Interviewer: What surface does this nanobody cover?

Designer: A patch of strands and loops, edged by helix, on the nucleic-acid-binding protein from transposon X-element of Eumeta variegata. All structures and outcomes here are computed, with no experimental confirmation.

Interviewer: The target is: MGVAVDRMRKARGQKVVLSCSSVEDAKKIEERLKIRGADLKVAKPEMRLPTVIIRDVLRVNSDEDIVRSLRTQNRHLSEGLDWDKVRARVCYRRRARNDLECHPVLEVSPELYHRLIKAGFVYVGLQRRPVWDQSPLVQCSRCLGYGHGKRYCKEVSERCAHCGGEHTGITCRARKDGEPPKCVNCTKAGCEDTAHGAFSSECGVRAKWDDMARSKVAYC

The starting nanobody is: QVQLVESGGGLVQAGDSLRLSCAASGRTSSLSYMGWFRQAPGKERERVASINLGDGSTDYADSVKGRFTISRDNAKRTLYLQMNTLKPEDTAVYYCAAVSFDLTYYWGQGTQVTVSS

Backbone model:
Amino acid sequence: MGVAVDRMRKARGQKVVLSCSSVEDAKKIEERLKIRGADLKVAKPEMRLPTVIIRDVLRVNSDEDIVRSLRTQNRHLSEGLDWDKVRARVCYRRRARNDLECHPVLEVSPELYHRLIKAGFVYVGLQRRPVWDQSPLVQCSRCLGYGHGKRYCKEVSERCAHCGGEHTGITCRARKDGEPPKCVNCTKAGCEDTAHGAFSSECGVRAKWDDMARSKVAYC
Amino acid sequence: QVQLVESGGGLVQAGDSLRLSCAASGRTSSLSYMGWFRQAPGKERERVASINLGDGSTDYADSVKGRFTISRDNAKRTLYLQMNTLKPEDTAVYYCAAVSFDLTYYWGQGTQVTVSS
């Protein structure tokens, strides 16, 4: 009996993650692996909740205020939801250009996620603000690599986002001289296209890591 | 440091118009947003309209779009809510609210609007 595997990828710790188009196919694979792989451990991966970002929210709004606003000020999102079962939590806040504002990132249940993305905005207190999808991908601000934050980075030196050198971007001679950027991650991976900054949305290595991070998120 | 006083509420018939006023006093130069909320009996307080005092942009709840207009008179330090084509479901206590850049919300005491059919 054949079982369809939509995607297979290598993961940490000599693990392989399999993706299937249906729950039934995933169960069939799990059962066959348990029978044939006596020394293999088979487990369902942990799934994260999706995240969104709300742009330019006044910092006067506490985390509780923001979550309450989703429920009480946004009937286009909240009508028909079972709020006893829906999760919504502010995870962290990104810095905004205006010091009195911030960009809250929220972890939300899948149904609320899709409503937020479809609407594209939310009301928070006296504001109406854009809401966007937030990638679950973590890029380290020290080494510029993926899968960990600066707090957990094992590298001692900062890497320049422009040239990949072991210096800060402020002191980067290549950037000051107007030389094109060179992505440290694409250079390490041996990619042909390295002529972009390490934070560039056009980075192929970033796109691969983003796909992997999203595969761990329960968008449904 | 900021006081908000609403006026202009009352009893009106469906289809009528009413204009609410909110007089602001104190350190009003620190305000970033002002707006109107309302609370009907047995319901949670909901936003009706808001204005960004920096760029003048306005926003309205879907239930009042096209019927209500928020405006301000900076010289008189007064916020207005023009309510046209009133419906019984607009019956509520209306509150003026303001937010300052120093992270403080200010609220008025509220003014009752009752719309009879």

Numbering is sequential along each chain, not by antibody convention. What do D59Y and Y105L do?

Designer: Binder D59 forms a salt bridge with target R128, while Y105, in CDR3, rests on target V60 and L126 and hydrogen-bonds to the L126 backbone. The pair is predicted to weaken binding. No reliable pose emerges, perhaps because both polar links are removed.

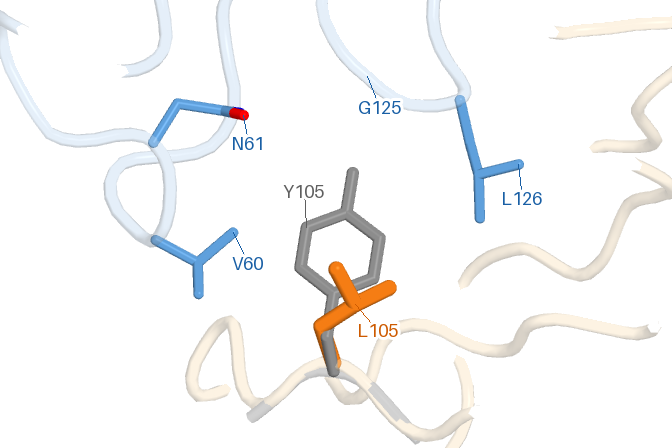
Y105L on the earlier pose near target V60 and L126, with the old side chain gray, the new orange and target residues blue. Here and below, any dashes link polar atoms that lie close in one sampled model; the text counts only contacts that most of the models share.

Interviewer: And S32T with Y105E?

Designer: Binder S32, in CDR1, grazes target L58, and Y105 sits as before. Predicted binding is weaker. The pose is uncertain, but a carboxylate probably suits the tyrosine's nonpolar neighbours poorly.

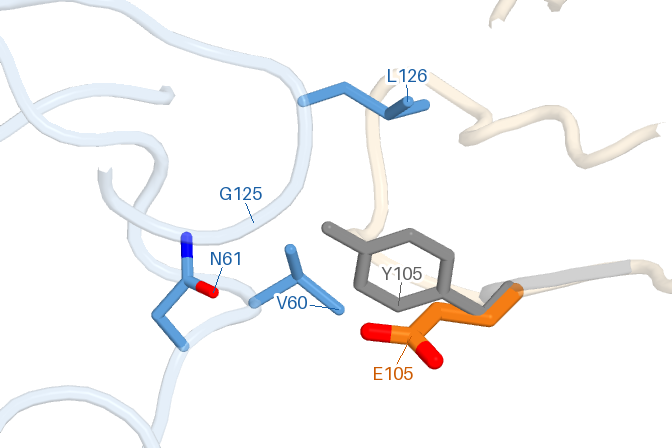
Y105E on the earlier pose, near target V60 and L126.

Interviewer: What about L31F and F101I?

Designer: L31, in CDR1, has no steady contact, and F101, in CDR3, leans on target L100. This mutant is predicted to stabilize the complex and becomes the running best. I101 keeps that contact, binder Y33 gains a hydrogen bond to target R129, and binder V99 leaves target L126. Either substitution may resettle the loops.

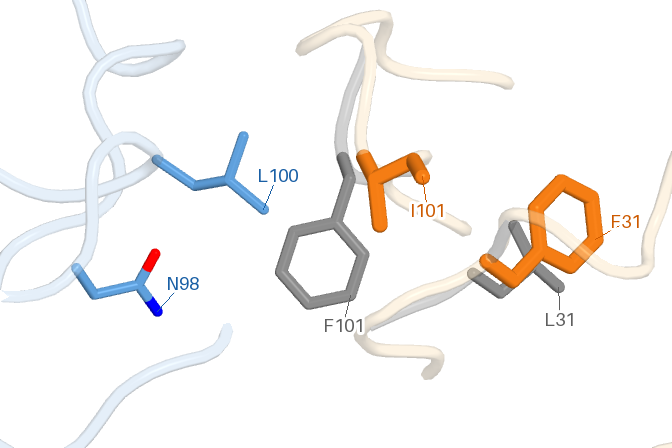
F101I and L31F, with target N98 and L100.

Interviewer: Then M34Q with S100G?

Designer: Binder M34 brushes target L126, and binder S100 has no lasting partner. Predicted binding is much stronger, so both substitutions carry forward. Neither adds contacts itself, but binder V99 now meets target L58 and V60, and framework R47 hydrogen-bonds to the target's L126 backbone. Binder E44 loses its salt bridge to target R71. Glycine may let CDR3 settle better, though its effect is not isolated.

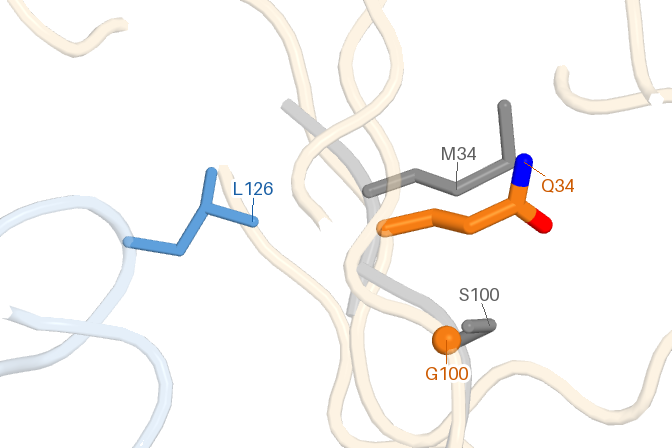
M34Q and S100G, with target L126.

Interviewer: How do Q34E and D59Y fare?

Designer: Binder Q34 skims target L126, and D59, in CDR2, lies against target R128. The pair is predicted to destabilize the complex greatly. No dependable pose results; partly burying a charge or removing the acid beside arginine could be responsible.

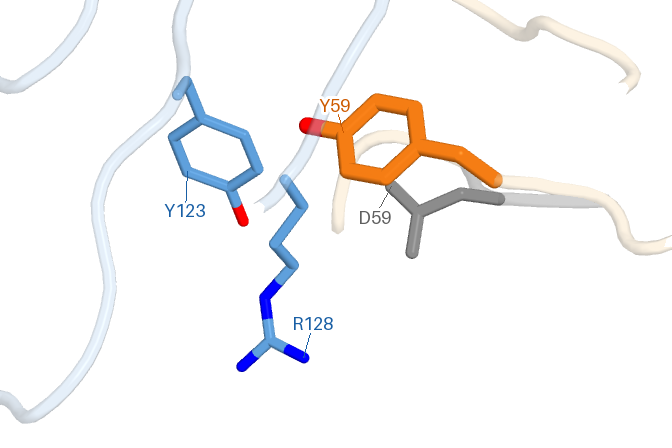
D59Y on the earlier pose, near target Y123 and R128.

Interviewer: And I101R with Y105Q?

Designer: Binder I101 touches target L100, while Y105 covers target V60 and L126. Predicted binding is far weaker. R101 retains its partner, but Q105 hardly reaches either of its own, and the target's L126 backbone loses its bonds from binder Y105 and R47. Glutamine probably cannot replace the ring's broad surface.

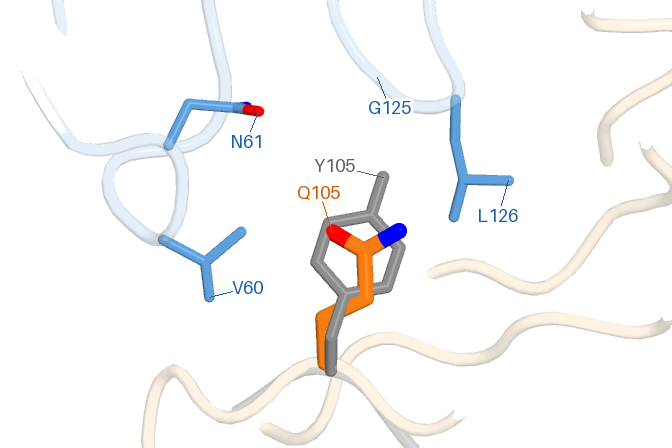
Y105Q, with target V60 and L126.

Interviewer: What if those positions take I101L and Y105K?

Designer: The same contacts are at stake, and the mutant is far inferior by the score. L101 only grazes target L100. K105 keeps target V60 and forms a salt bridge with target D65, but leaves L126, whose backbone also loses binder R47. The new charge pair apparently cannot compensate.

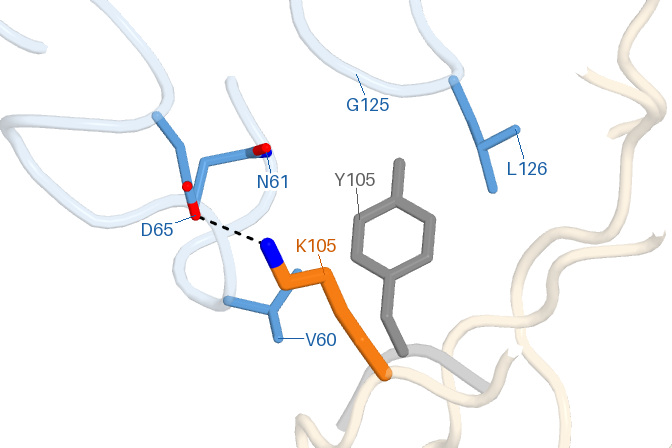
Y105K, with target V60, D65 and L126.

Interviewer: In CDR1, what about S32F and Y33N?

Designer: S32 lightly touches target L58 and L100. Y33 lies across target L58, L126 and Q127 and hydrogen-bonds to R129. The substitutions are predicted to weaken binding sharply. Placement becomes uncertain, plausibly because asparagine is too short to span that surface.

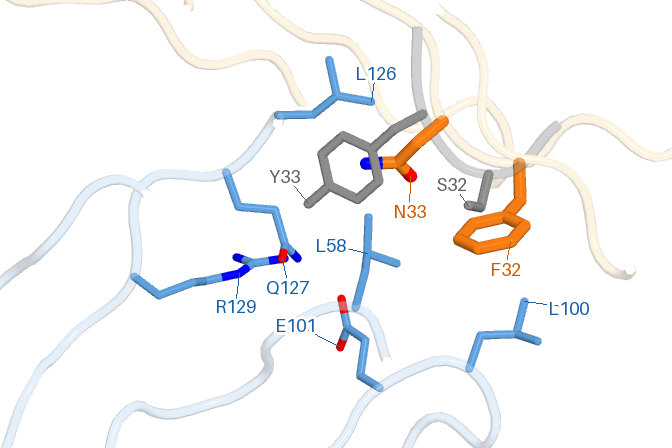
Y33N and S32F, with target L58, L100, L126 and R129.

Interviewer: And G35R with L103P?

Designer: Binder G35 just reaches target L126, and L103, in CDR3, rests against target R59 and L100. Predicted binding is much weaker, with no trustworthy pose. Arginine may crowd the interface, or proline may distort the loop.

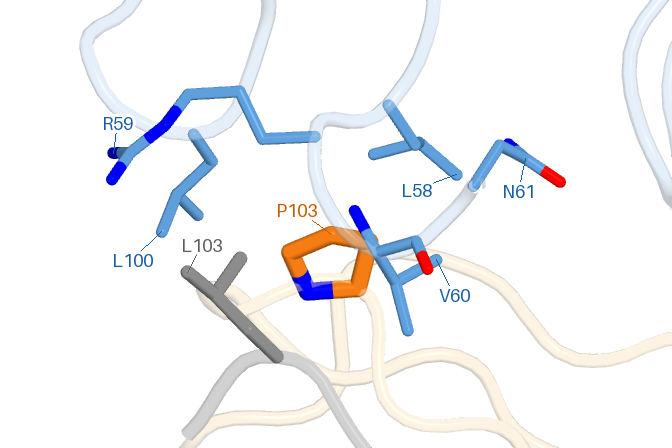
L103P on the earlier pose, near target R59 and L100.

Interviewer: What happens with Y33V and D59W?

Designer: Binder Y33 spans target L58, L126 and Q127, and D59 adjoins target R128. This mutant is far inferior by the score. Its pose is unresolved, but valine lacks tyrosine's reach, and tryptophan may be too bulky.

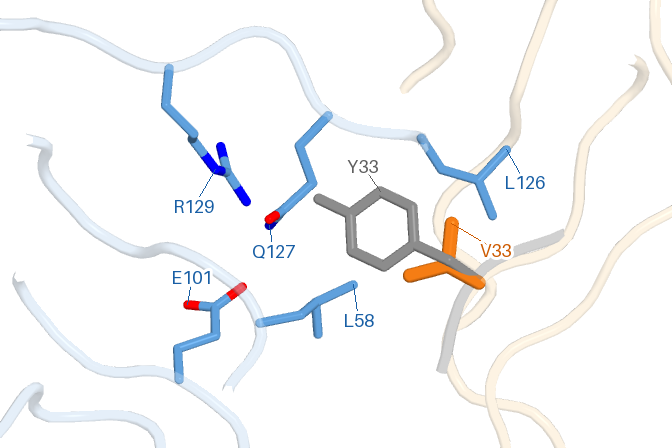
Y33V on the earlier pose, near target L58, L126 and R129.

Interviewer: Y33M with G35S?

Designer: Both binder positions border target L126, and Y33 also bonds to target R129. The pair is predicted to destabilize the complex severely. No clear pose remains. Methionine cannot reproduce the hydroxyl's bond, and serine may lack room.

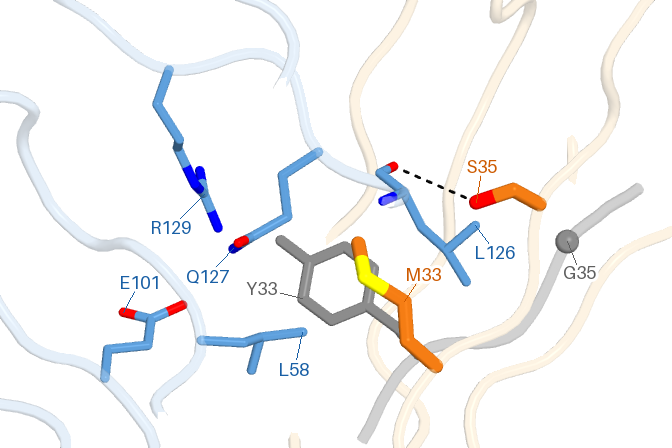
Y33M and G35S, with target L58, L126 and R129.

Interviewer: What about the reversion F31L, alongside I101R?

Designer: Binder F31 has no persistent contact, and I101 meets target L100. Predicted binding is weaker. R101 still meets that leucine and binder E44 regains target R71, but binder R47 loses its bond to the target backbone. A charge beside leucine may be unfavorable; contacts reveal no role for F31.

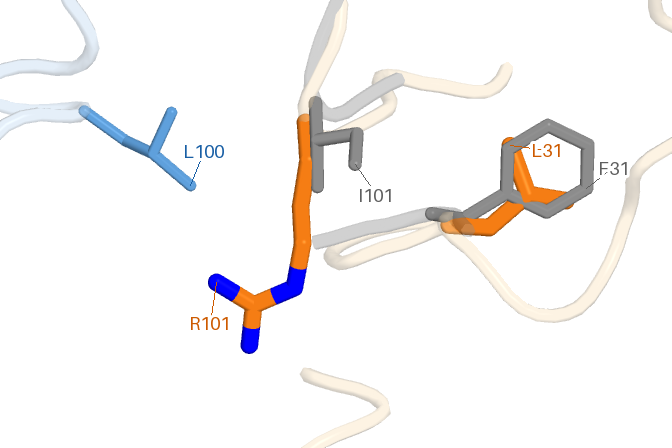
I101R and F31L, with target L100.

Interviewer: And L53T with Y105Q?

Designer: L53, in CDR2, has no regular partner, whereas Y105 engages target V60 and L126. The mutant is inferior by the score. Q105 only brushes target L58 and V60, and the nanobody shifts: its E44 trades target T72 for R68, its R47 trades target Y123 for Q73, and its Y33 leaves target L58. The ring at 105 may help hold the orientation.

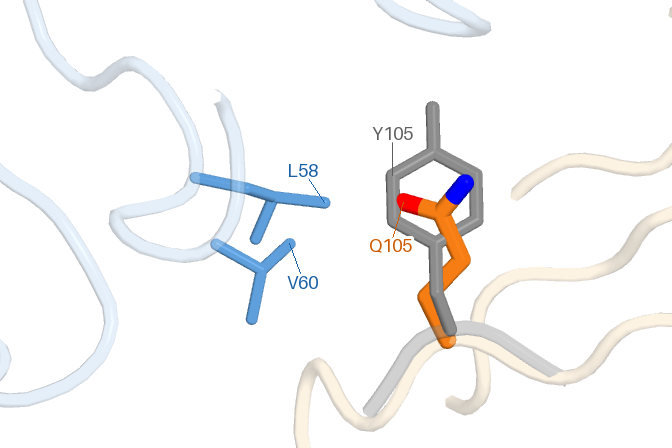
Y105Q near target L58 and V60, with the old binder laid onto the new pose.

Interviewer: How about Y33N and A97G?

Designer: Binder Y33 covers target L58, L126 and Q127, while A97, in CDR3, skims L126. The pair is predicted to weaken binding greatly. The pose is unreliable, as with the earlier Y33N mutant, which suggests the missing ring matters.

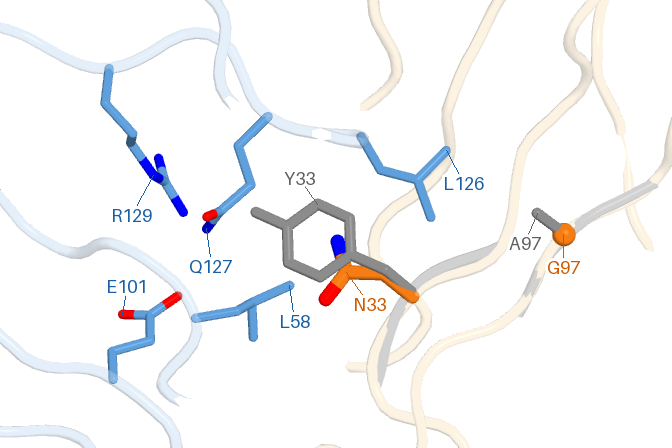
Y33N and A97G on the earlier pose, near target L58 and L126.

Interviewer: Y33E with Y105W?

Designer: Both binder tyrosines press on target L126 and make hydrogen bonds. Predicted binding is far weaker, and no pose is dependable. Glutamate probably suits the leucines poorly, so tryptophan cannot be judged separately.

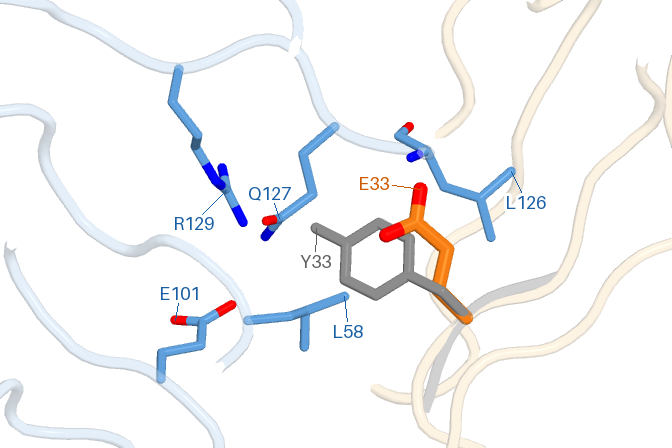
Y33E on the earlier pose, near target L58, L126 and R129.

Interviewer: What do S32Y and G54S do?

Designer: Binder S32 grazes target L58 and L100, and G54, in CDR2, makes no consistent contact. They are predicted to strengthen binding, giving a new running best. Y32 lies against target L58, L100 and E101 and hydrogen-bonds to N98 and E101, while S54 finds no steady partner. Tyrosine's reach is a plausible explanation, though neither substitution appears alone.

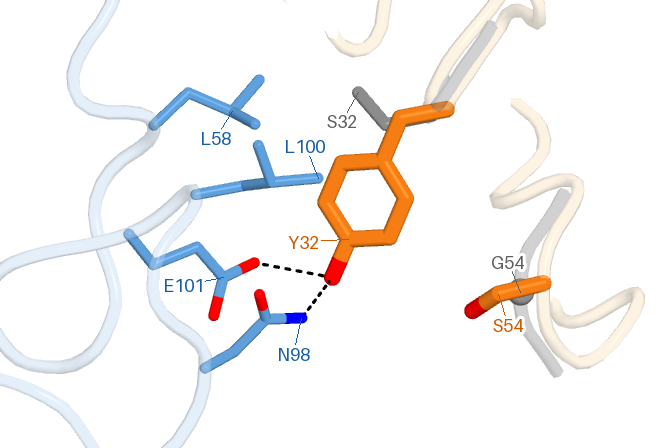
S32Y and G54S, with target L58, N98, L100 and E101.

Interviewer: And Y33T with L103I?

Designer: Binder Y33 still engages target L58, L126, Q127 and R129, and L103 touches target R59 and L100. The mutant is predicted to destabilize the complex. I103 adds target V60, but T33 scarcely reaches L58 and L126 and lacks the R129 bond, which probably outweighs that gain.

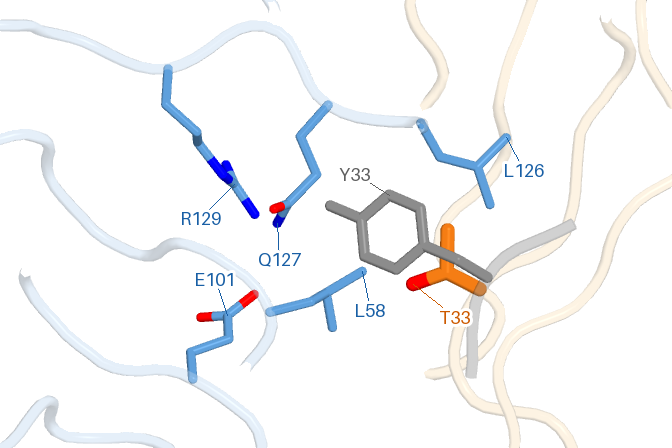
Y33T, with target L58, L126, Q127 and R129.

Interviewer: Which design is best overall?

Designer: The one carrying L31F, S32Y, M34Q, G54S, S100G and F101I. Its interface is confidently modelled, and predicted binding is far stronger than at the start. Its sequence is: QVQLVESGGGLVQAGDSLRLSCAASGRTSSFYYQGWFRQAPGKERERVASINLSDGSTDYADSVKGRFTISRDNAKRTLYLQMNTLKPEDTAVYYCAAVGIDLTYYWGQGTQVTVSS

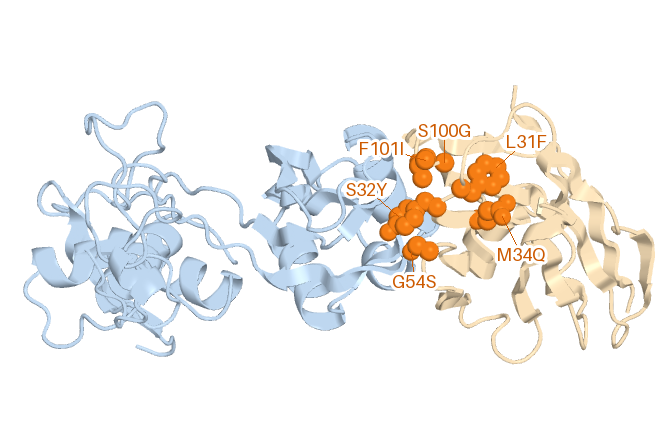
The final complex, with the target pale blue, the binder pale orange and changed side chains as orange spheres.

Interviewer: What does this target want from a binder?

Designer: The predictions favor tyrosines at binder positions 32, 33 and 105, whose rings cover target L58, V60, L100 and L126 while their hydroxyls can reach polar partners. Target L126 is central: binder F37, R47 and S50 also surround it, the latter two bonding to its backbone.

In CDR3 they favor aliphatic side chains at 99, 101 and 103, with G100 accompanied by Q34 in CDR1. They also favor keeping binder D59 beside target R128 and small residues at binder positions 35 and 97. They disfavor replacing Y33 or Y105, adding charge beside the nonpolar patch, and proline at 103. Because the substitutions come in pairs, each single-position preference remains an inference.